Client: What surface does my 83-residue minibinder cover on its target, a bacterial Cupin 2 conserved barrel domain-containing protein?

Target: MYVQKLPPNFSFEKVGIKGKRFPKINNQKSGFSIIETENGHKTRILENKCDFYYYILSGSGKFEIDGLEESCTNGDLVIIPAGKHFQYFGKLKMLLISTPPWYVEQETTLK

Starting binder: GRPLSEEERERLADFREEAQRAARGIRRVRRMYRRGEATPEDVRQMTRNARNMIQAFFEQLSSRFDNPQLRREMLAIIRRYLG

Here is the predicted structure of the unmutated complex.
Amino acid sequence: MYVQKLPPNFSFEKVGIKGKRFPKINNQKSGFSIIETENGHKTRILENKCDFYYYILSGSGKFEIDGLEESCTNGDLVIIPAGKHFQYFGKLKMLLISTPPWYVEQETTLK
Amino acid sequence: GRPLSEEERERLADFREEAQRAARGIRRVRRMYRRGEATPEDVRQMTRNARNMIQAFFEQLSSRFDNPQLRREMLAIIRRYLG
Repeated sequence: MYVQKLPPNFSFEKVGIKGKRFPKINNQKSGFSIIETENGHKTRILENKCDFYYYILSGSGKFEIDGLEESCTNGDLVIIPAGKHFQYFGKLKMLLISTPPWYVEQETTLK
Repeated sequence: GRPLSEEERERLADFREEAQRAARGIRRVRRMYRRGEATPEDVRQMTRNARNMIQAFFEQLSSRFDNPQLRREMLAIIRRYLG
């Protein structure tokens, strides 16, 4: 099995975003989620364990990463190394790729 | 039901791992609640979201393989870890 269907329901909702996480299969090295938001992530994010990559599927907005703001639109790739503070704004639908896999139940990332 | 194929056994192992992780996530938020670091709504939301994710994975594998034995094994896992 190498093709996963998009989950029909959101598997997490927090701080202005909703996500559909694809389950991990085949001992994969990365996690994959579809993220939807109307206005962006309401708090600043610090993830110390995972590199995050956001591919913008639709919409437009901006990312603030370690104090630098950059606009984004559909087709753009946003790259956030582990340990960088960031926040994003705007109406966006994105593919989030995390390496290693990120899980919403990791408490340090929810605060 | 028919015996599991190698691929079905691999997917069942993946399903078990996801269920175990979901259960750990629920236990973690319950500990936060006991410590005053989470609300009752945080516990309800984590539990709901974990169950939704596992249900979607169950439905995907059930549709893909159409094997009563695999379905039975996945239901046993749900009962054991998320029951």

Consultant: Its first two helices lie across loops and strands near the target's N-terminus and reach a helical patch near the C-terminus. All structures and binding effects here are computed, not measured. Each design is compared with the parent sequence, meaning the best so far.

Client: Binder Glu17 forms a salt bridge with target Lys24, and binder Gln45 hydrogen-bonds to the target's Glu13 backbone. Does E17Q+Q45Y weaken the interaction?

Consultant: Yes, it is predicted to weaken. Gln17 has no lasting contact, Tyr45 rests against target Phe12 and Lys14, and binder Glu18 loses its salt bridge too. The new packing probably cannot repay the lost polar bonds.

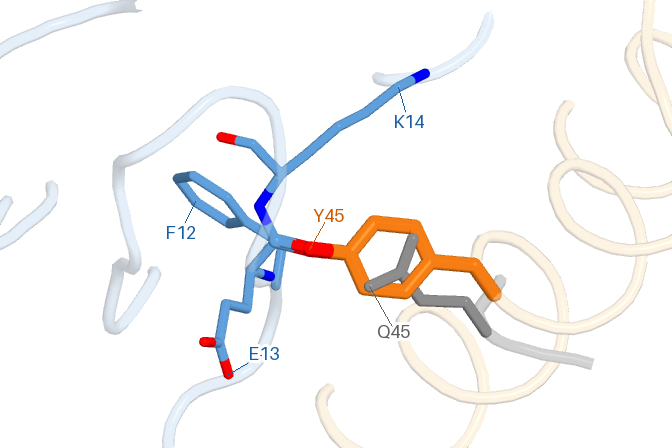
Q45Y near target Phe12, Glu13 and Lys14, with the old side chain gray, the new one orange and target residues blue. These views use one predicted model apiece and draw its polar contacts as dashes; the discussion ignores those that don't recur across predictions.

Client: Binder Asp14 touches target Ile25 and Asn26, Glu17 pairs with target Lys24, and Phe57 covers target Pro23 and Ile25. Is binding preserved in D14L+E17F+F57I?

Consultant: No, predicted binding falls sharply. No reliable placement emerges, so contacts cannot show which substitution is responsible.

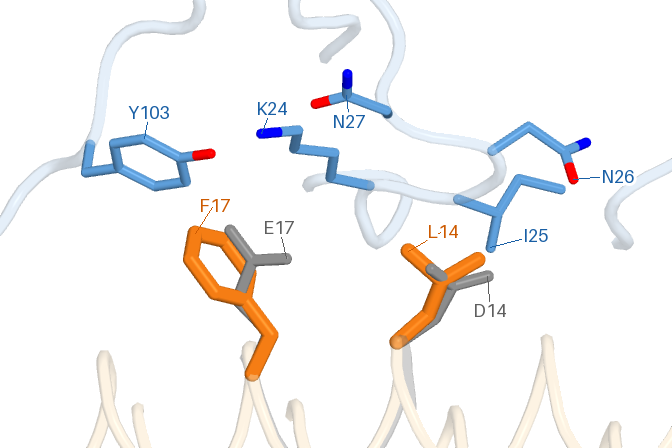
D14L and E17F laid onto the parent's pose, near target Lys24, Ile25 and Asn26.

Client: Binder Glu18 pairs with target Arg21 and bonds to the target's Lys24 backbone, while binder Arg28 meets target Glu105 and Glu107. Say what E18I+R28A does.

Consultant: It greatly loosens the modelled interaction, leaving the binder's position uncertain. Neither new side chain can hydrogen-bond, which may cost helix 1 its anchors.

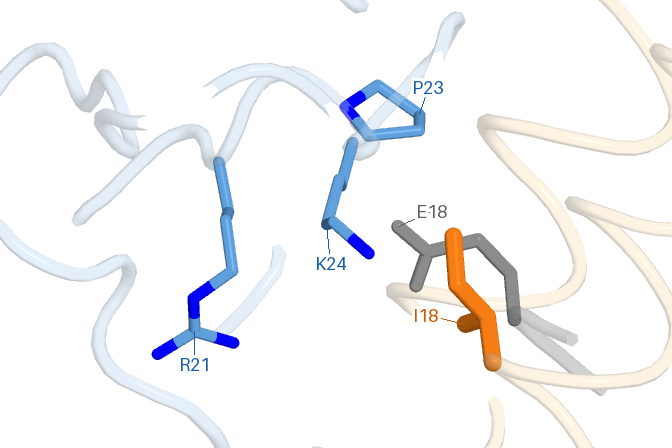
E18I beside target Arg21, Pro23 and Lys24.

Client: Binder Glu7 and Arg11 touch target Met1, Arg11 also bonds to target Asn26, and Glu17 reaches target Lys24. Does E7D+R11Q+E17D weaken binding?

Consultant: Yes, severely in the prediction, with no dependable bound arrangement. All three side chains shorten, so reach may matter even where charge is kept.

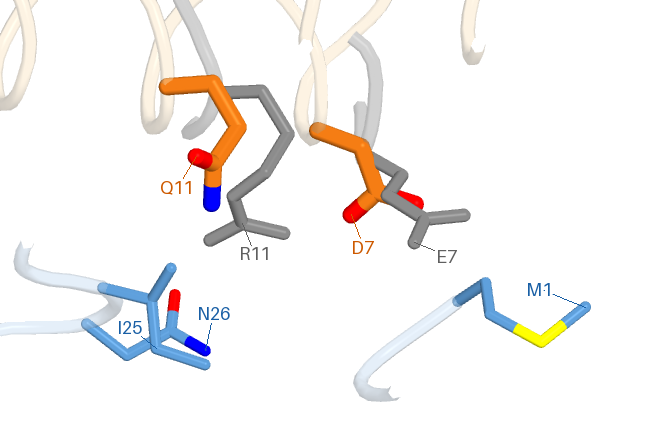
R11Q and E7D near target Met1, Ile25 and Asn26.

Client: Binder Arg11 and Asp14 both hydrogen-bond to target Asn26. Does binding survive R11E+D14E?

Consultant: No, it is predicted to be much reduced, and the binder finds no clear seat. Reversing one charge and lengthening its neighbor could disrupt those bonds.

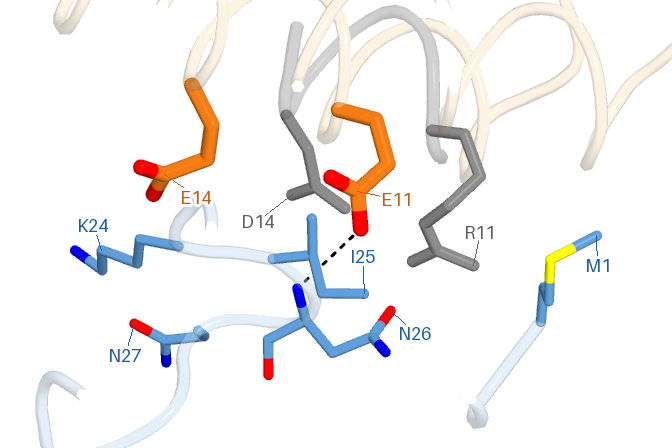
D14E and R11E near target Met1, Ile25 and Asn26.

Client: Binder Glu18 pairs with target Arg21, while binder Val29 has no stable contact. What does E18R+V29E do?

Consultant: It loosens the computed interaction drastically. The geometry is unresolved, but an arginine facing target Arg21 plausibly turns attraction into repulsion.

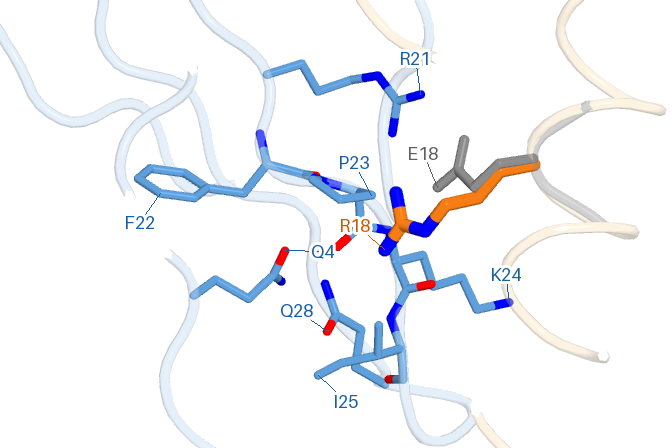
E18R laid onto the parent's pose, near target Arg21, Pro23 and Lys24.

Client: Binder Phe57 covers target Pro23 and Ile25, Gln60 bonds to target Gln4 and Lys5, and Arg72, in helix 3, has no regular partner. Does F57R+Q60Y+R72E weaken the interaction?

Consultant: Yes, the predicted loss is large, and no convincing complex forms. Putting a charge on a hydrophobic patch is one possible cause.

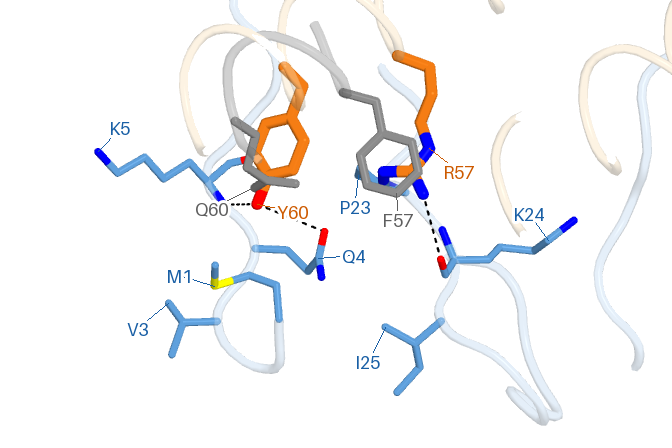
Q60Y and F57R near target Gln4, Lys5, Pro23 and Ile25.

Client: Binder Glu18 pairs with target Arg21, the binder's own Arg21 lies against target Tyr103 and Glu105, and binder Phe65 touches target Met1. Is binding preserved in E18T+R21H+F65R?

Consultant: No, predicted binding is reduced. His21 keeps the packing and adds a hydrogen bond to target Glu105, but Thr18 only grazes target Lys24 and Arg65 disengages. The losses seem to outweigh the gain.

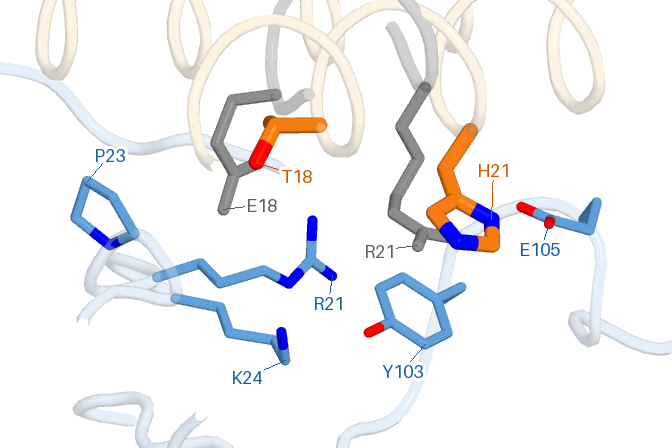
R21H and E18T near target Arg21, Lys24, Tyr103 and Glu105.

Client: Binder Arg21 and Arg28 both meet target Glu105, and binder Met46 just brushes target Val104. Say what R21H+R28K+M46F does.

Consultant: It tightens the predicted interaction and becomes the parent sequence. His21 hydrogen-bonds to target Glu105, Lys28 to the backbone of target Glu105 and Glu107, and Phe46 settles against target Val104. Binder Arg24 also gains a salt bridge to target Glu105. The C-terminal patch appears better fitted, though no substitution earns the credit alone.

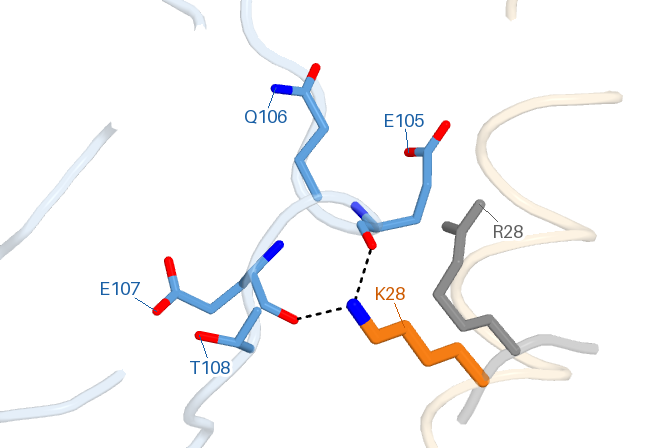
R28K beside target Glu105, Gln106, Glu107 and Thr108.

Client: Binder Asp14 bonds to the target's Asn26 backbone, Met53 touches target Ser11 and Pro23, and Phe57 covers target Pro23 and Ile25. Does D14T+M53I+F57Y weaken binding?

Consultant: Yes, it is predicted to be far weaker. Thr14 shifts to target Lys24, Ile53 to target Arg21, and Tyr57 keeps only target Pro23. Binder Arg11 also lets go, suggesting that the hold around target Ile25 and Asn26 unravels.

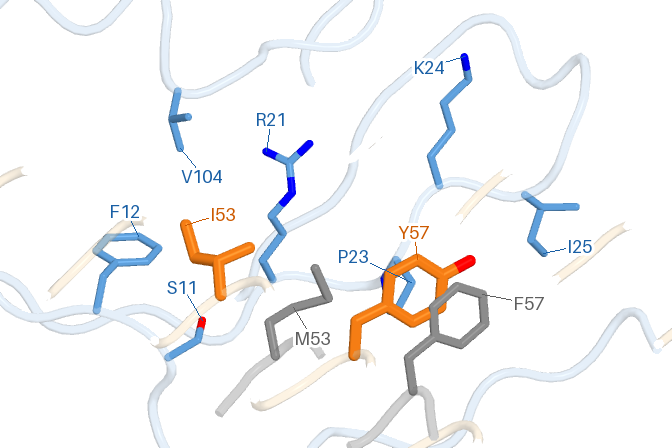
M53I and F57Y near target Ser11, Arg21, Pro23 and Ile25.

Client: Binder Met32 touches target Leu110, and binder Ala56 touches target Pro7. Is binding preserved in M32I+A56N?

Consultant: Preserved and improved in the prediction, so this becomes the parent sequence. Ile32 stays on target Leu110, while Asn56 spans target Pro7, Pro8 and Asn9, hydrogen-bonding to that asparagine's backbone and side chain. Those bonds are a plausible reason, although Ile32 may contribute.

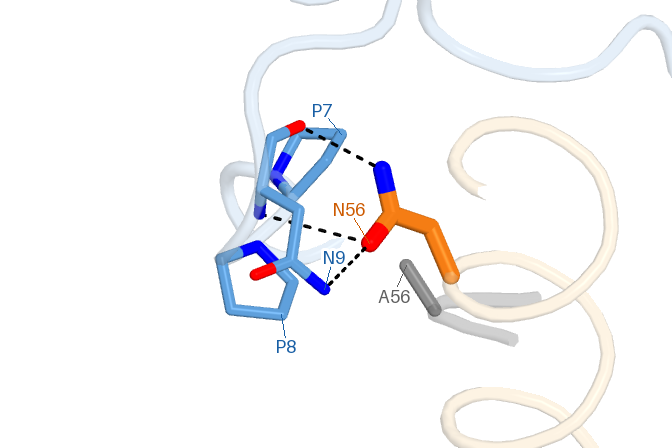
A56N beside target Pro7, Pro8 and Asn9.

Client: Binder Arg11 links target Met1 and Asn26, and binder Phe57 covers target Pro23 and Ile25. What does R11Y+F57V do?

Consultant: It loosens the modelled interaction greatly. Tyr11 keeps both partners and adds target Ile25, but Val57 reaches only target Pro23, and binder Gln60 loses its backbone bond. Valine may be too small to replace the ring.

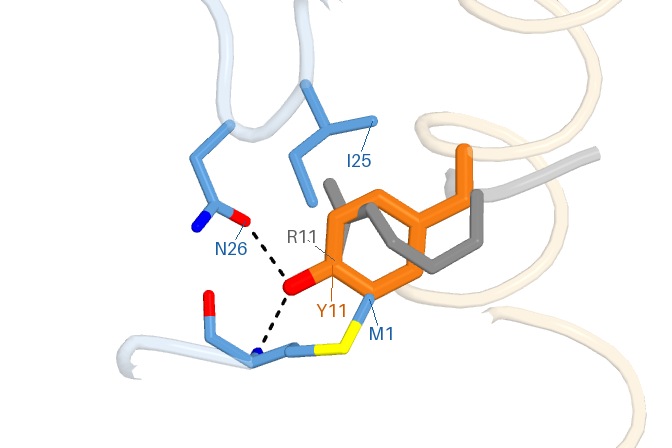
R11Y beside target Met1, Ile25 and Asn26.

Client: Binder Glu7 bonds to the target's Met1 backbone, Arg24 pairs with target Glu105, and Asn49 touches target Ser11 and Phe12. Does E7L+R24Y+N49H weaken the interaction?

Consultant: Yes, by a wide predicted margin. Leu7 hardly reaches target Met1, and Tyr24 meets target Glu105 without a salt bridge, though His49 adds target Glu13. Losing polar bonds probably dominates.

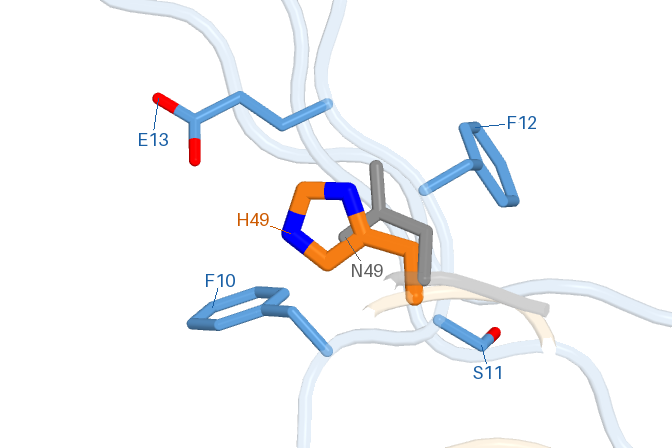
N49H beside target Phe10, Ser11, Phe12 and Glu13.

Client: Binder Lys28 bonds to the backbone of target Glu105 and Glu107, Asn49 touches target Ser11 and Phe12, and Glu59 skims target Pro8. Does binding hold in K28F+N49E+E59D?

Consultant: No, computed binding drops steeply. Phe28 lies along the C-terminal patch without hydrogen bonds, Glu49 adds a bond to the target's Glu13 backbone, and Asp59 loses touch. An amine likely suits that acidic patch better than a ring.

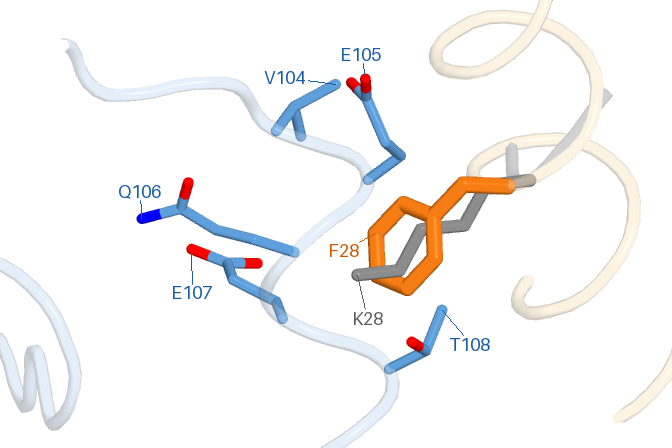
K28F near target Val104, Glu105, Glu107 and Thr108.

Client: Binder Arg11 links target Met1 and Asn26, loop residue Glu37 grazes target Lys111, and Phe46 rests on target Val104 and Glu107. Say what R11A+E37L+F46K does.

Consultant: It loosens the predicted interaction. Ala11 and Leu37 make no lasting contact, and Lys46 pairs with target Glu107 but sits near target Lys14. Repulsion and lost packing may outweigh the new salt bridge.

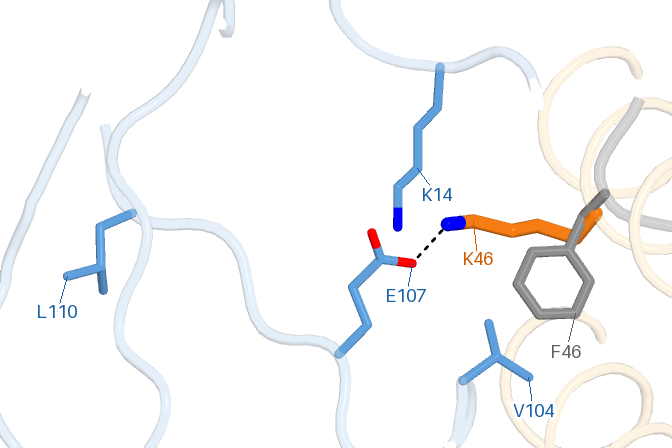
F46K near target Lys14, Val104, Glu107 and Leu110.

Client: Binder Lys28 bonds to the backbone of target Glu105 and Glu107, and binder Asn56 bonds to target Asn9. Does K28Y+N56H weaken binding?

Consultant: Yes, weaker binding is expected. Tyr28 keeps the backbone bond only at target Glu107, and His56 leaves target Asn9 for the target's Lys5 backbone. The bulkier rings seem to fit these polar sites less well.

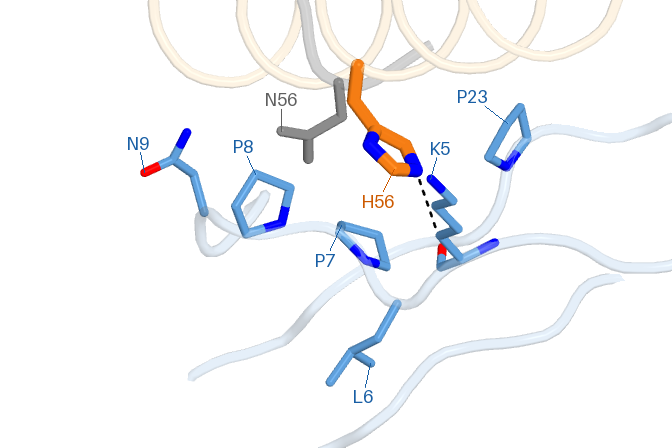
N56H near target Lys5, Pro7, Pro8, Asn9 and Pro23.

Client: Which design is best overall?

Consultant: The one combining R21H+R28K+M46F with M32I+A56N. It is predicted to bind far better than the start, with moderate confidence in its interface.

Final binder: GRPLSEEERERLADFREEAQHAARGIRKVRRIYRRGEATPEDVRQFTRNARNMIQNFFEQLSSRFDNPQLRREMLAIIRRYLG

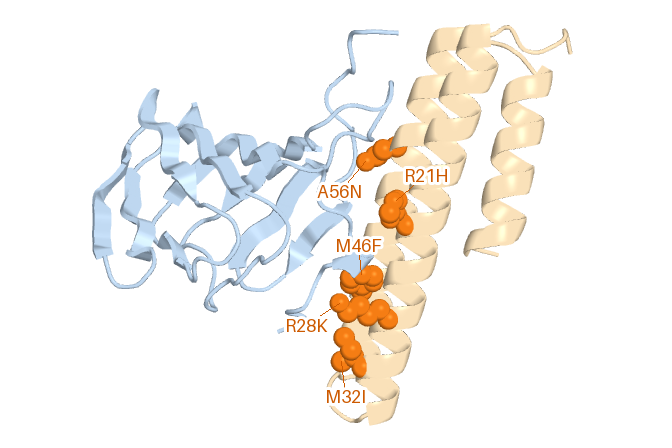
The final complex, with the target pale blue, the binder pale orange and side chains that differ from the start as orange spheres.

Client: What does this target want from a binder?

Consultant: The substitutions come in groups, so individual preferences are inferences. On helix 1, the predictions favor polar side chains with suitable charge and reach: Glu7, Arg11 and Asp14 around target Met1 and Asn26, then acidic Glu17 and Glu18 facing target Lys24 and Arg21. Farther along, binder His21, Arg24 and Lys28 offer hydrogen-bond donors and positive charge to the target's Glu105 and Glu107 region, while binder Val29 and Ile32 cover target Leu110.

On helix 2, they favor hydrophobic Phe46 against target Val104, Met53 against target Pro23, and Phe57 across target Pro23 and Ile25. The amides of binder Asn56 and Gln60 supply hydrogen bonds to the target's N-terminal loop.

They disfavor designs that trade salt bridges or hydrogen bonds for bulk, shorten the polar side chains at binder positions 7, 11, 17 and 18, replace Phe57, put a ring at position 28, or bring positive charge near target Arg21 or Lys14.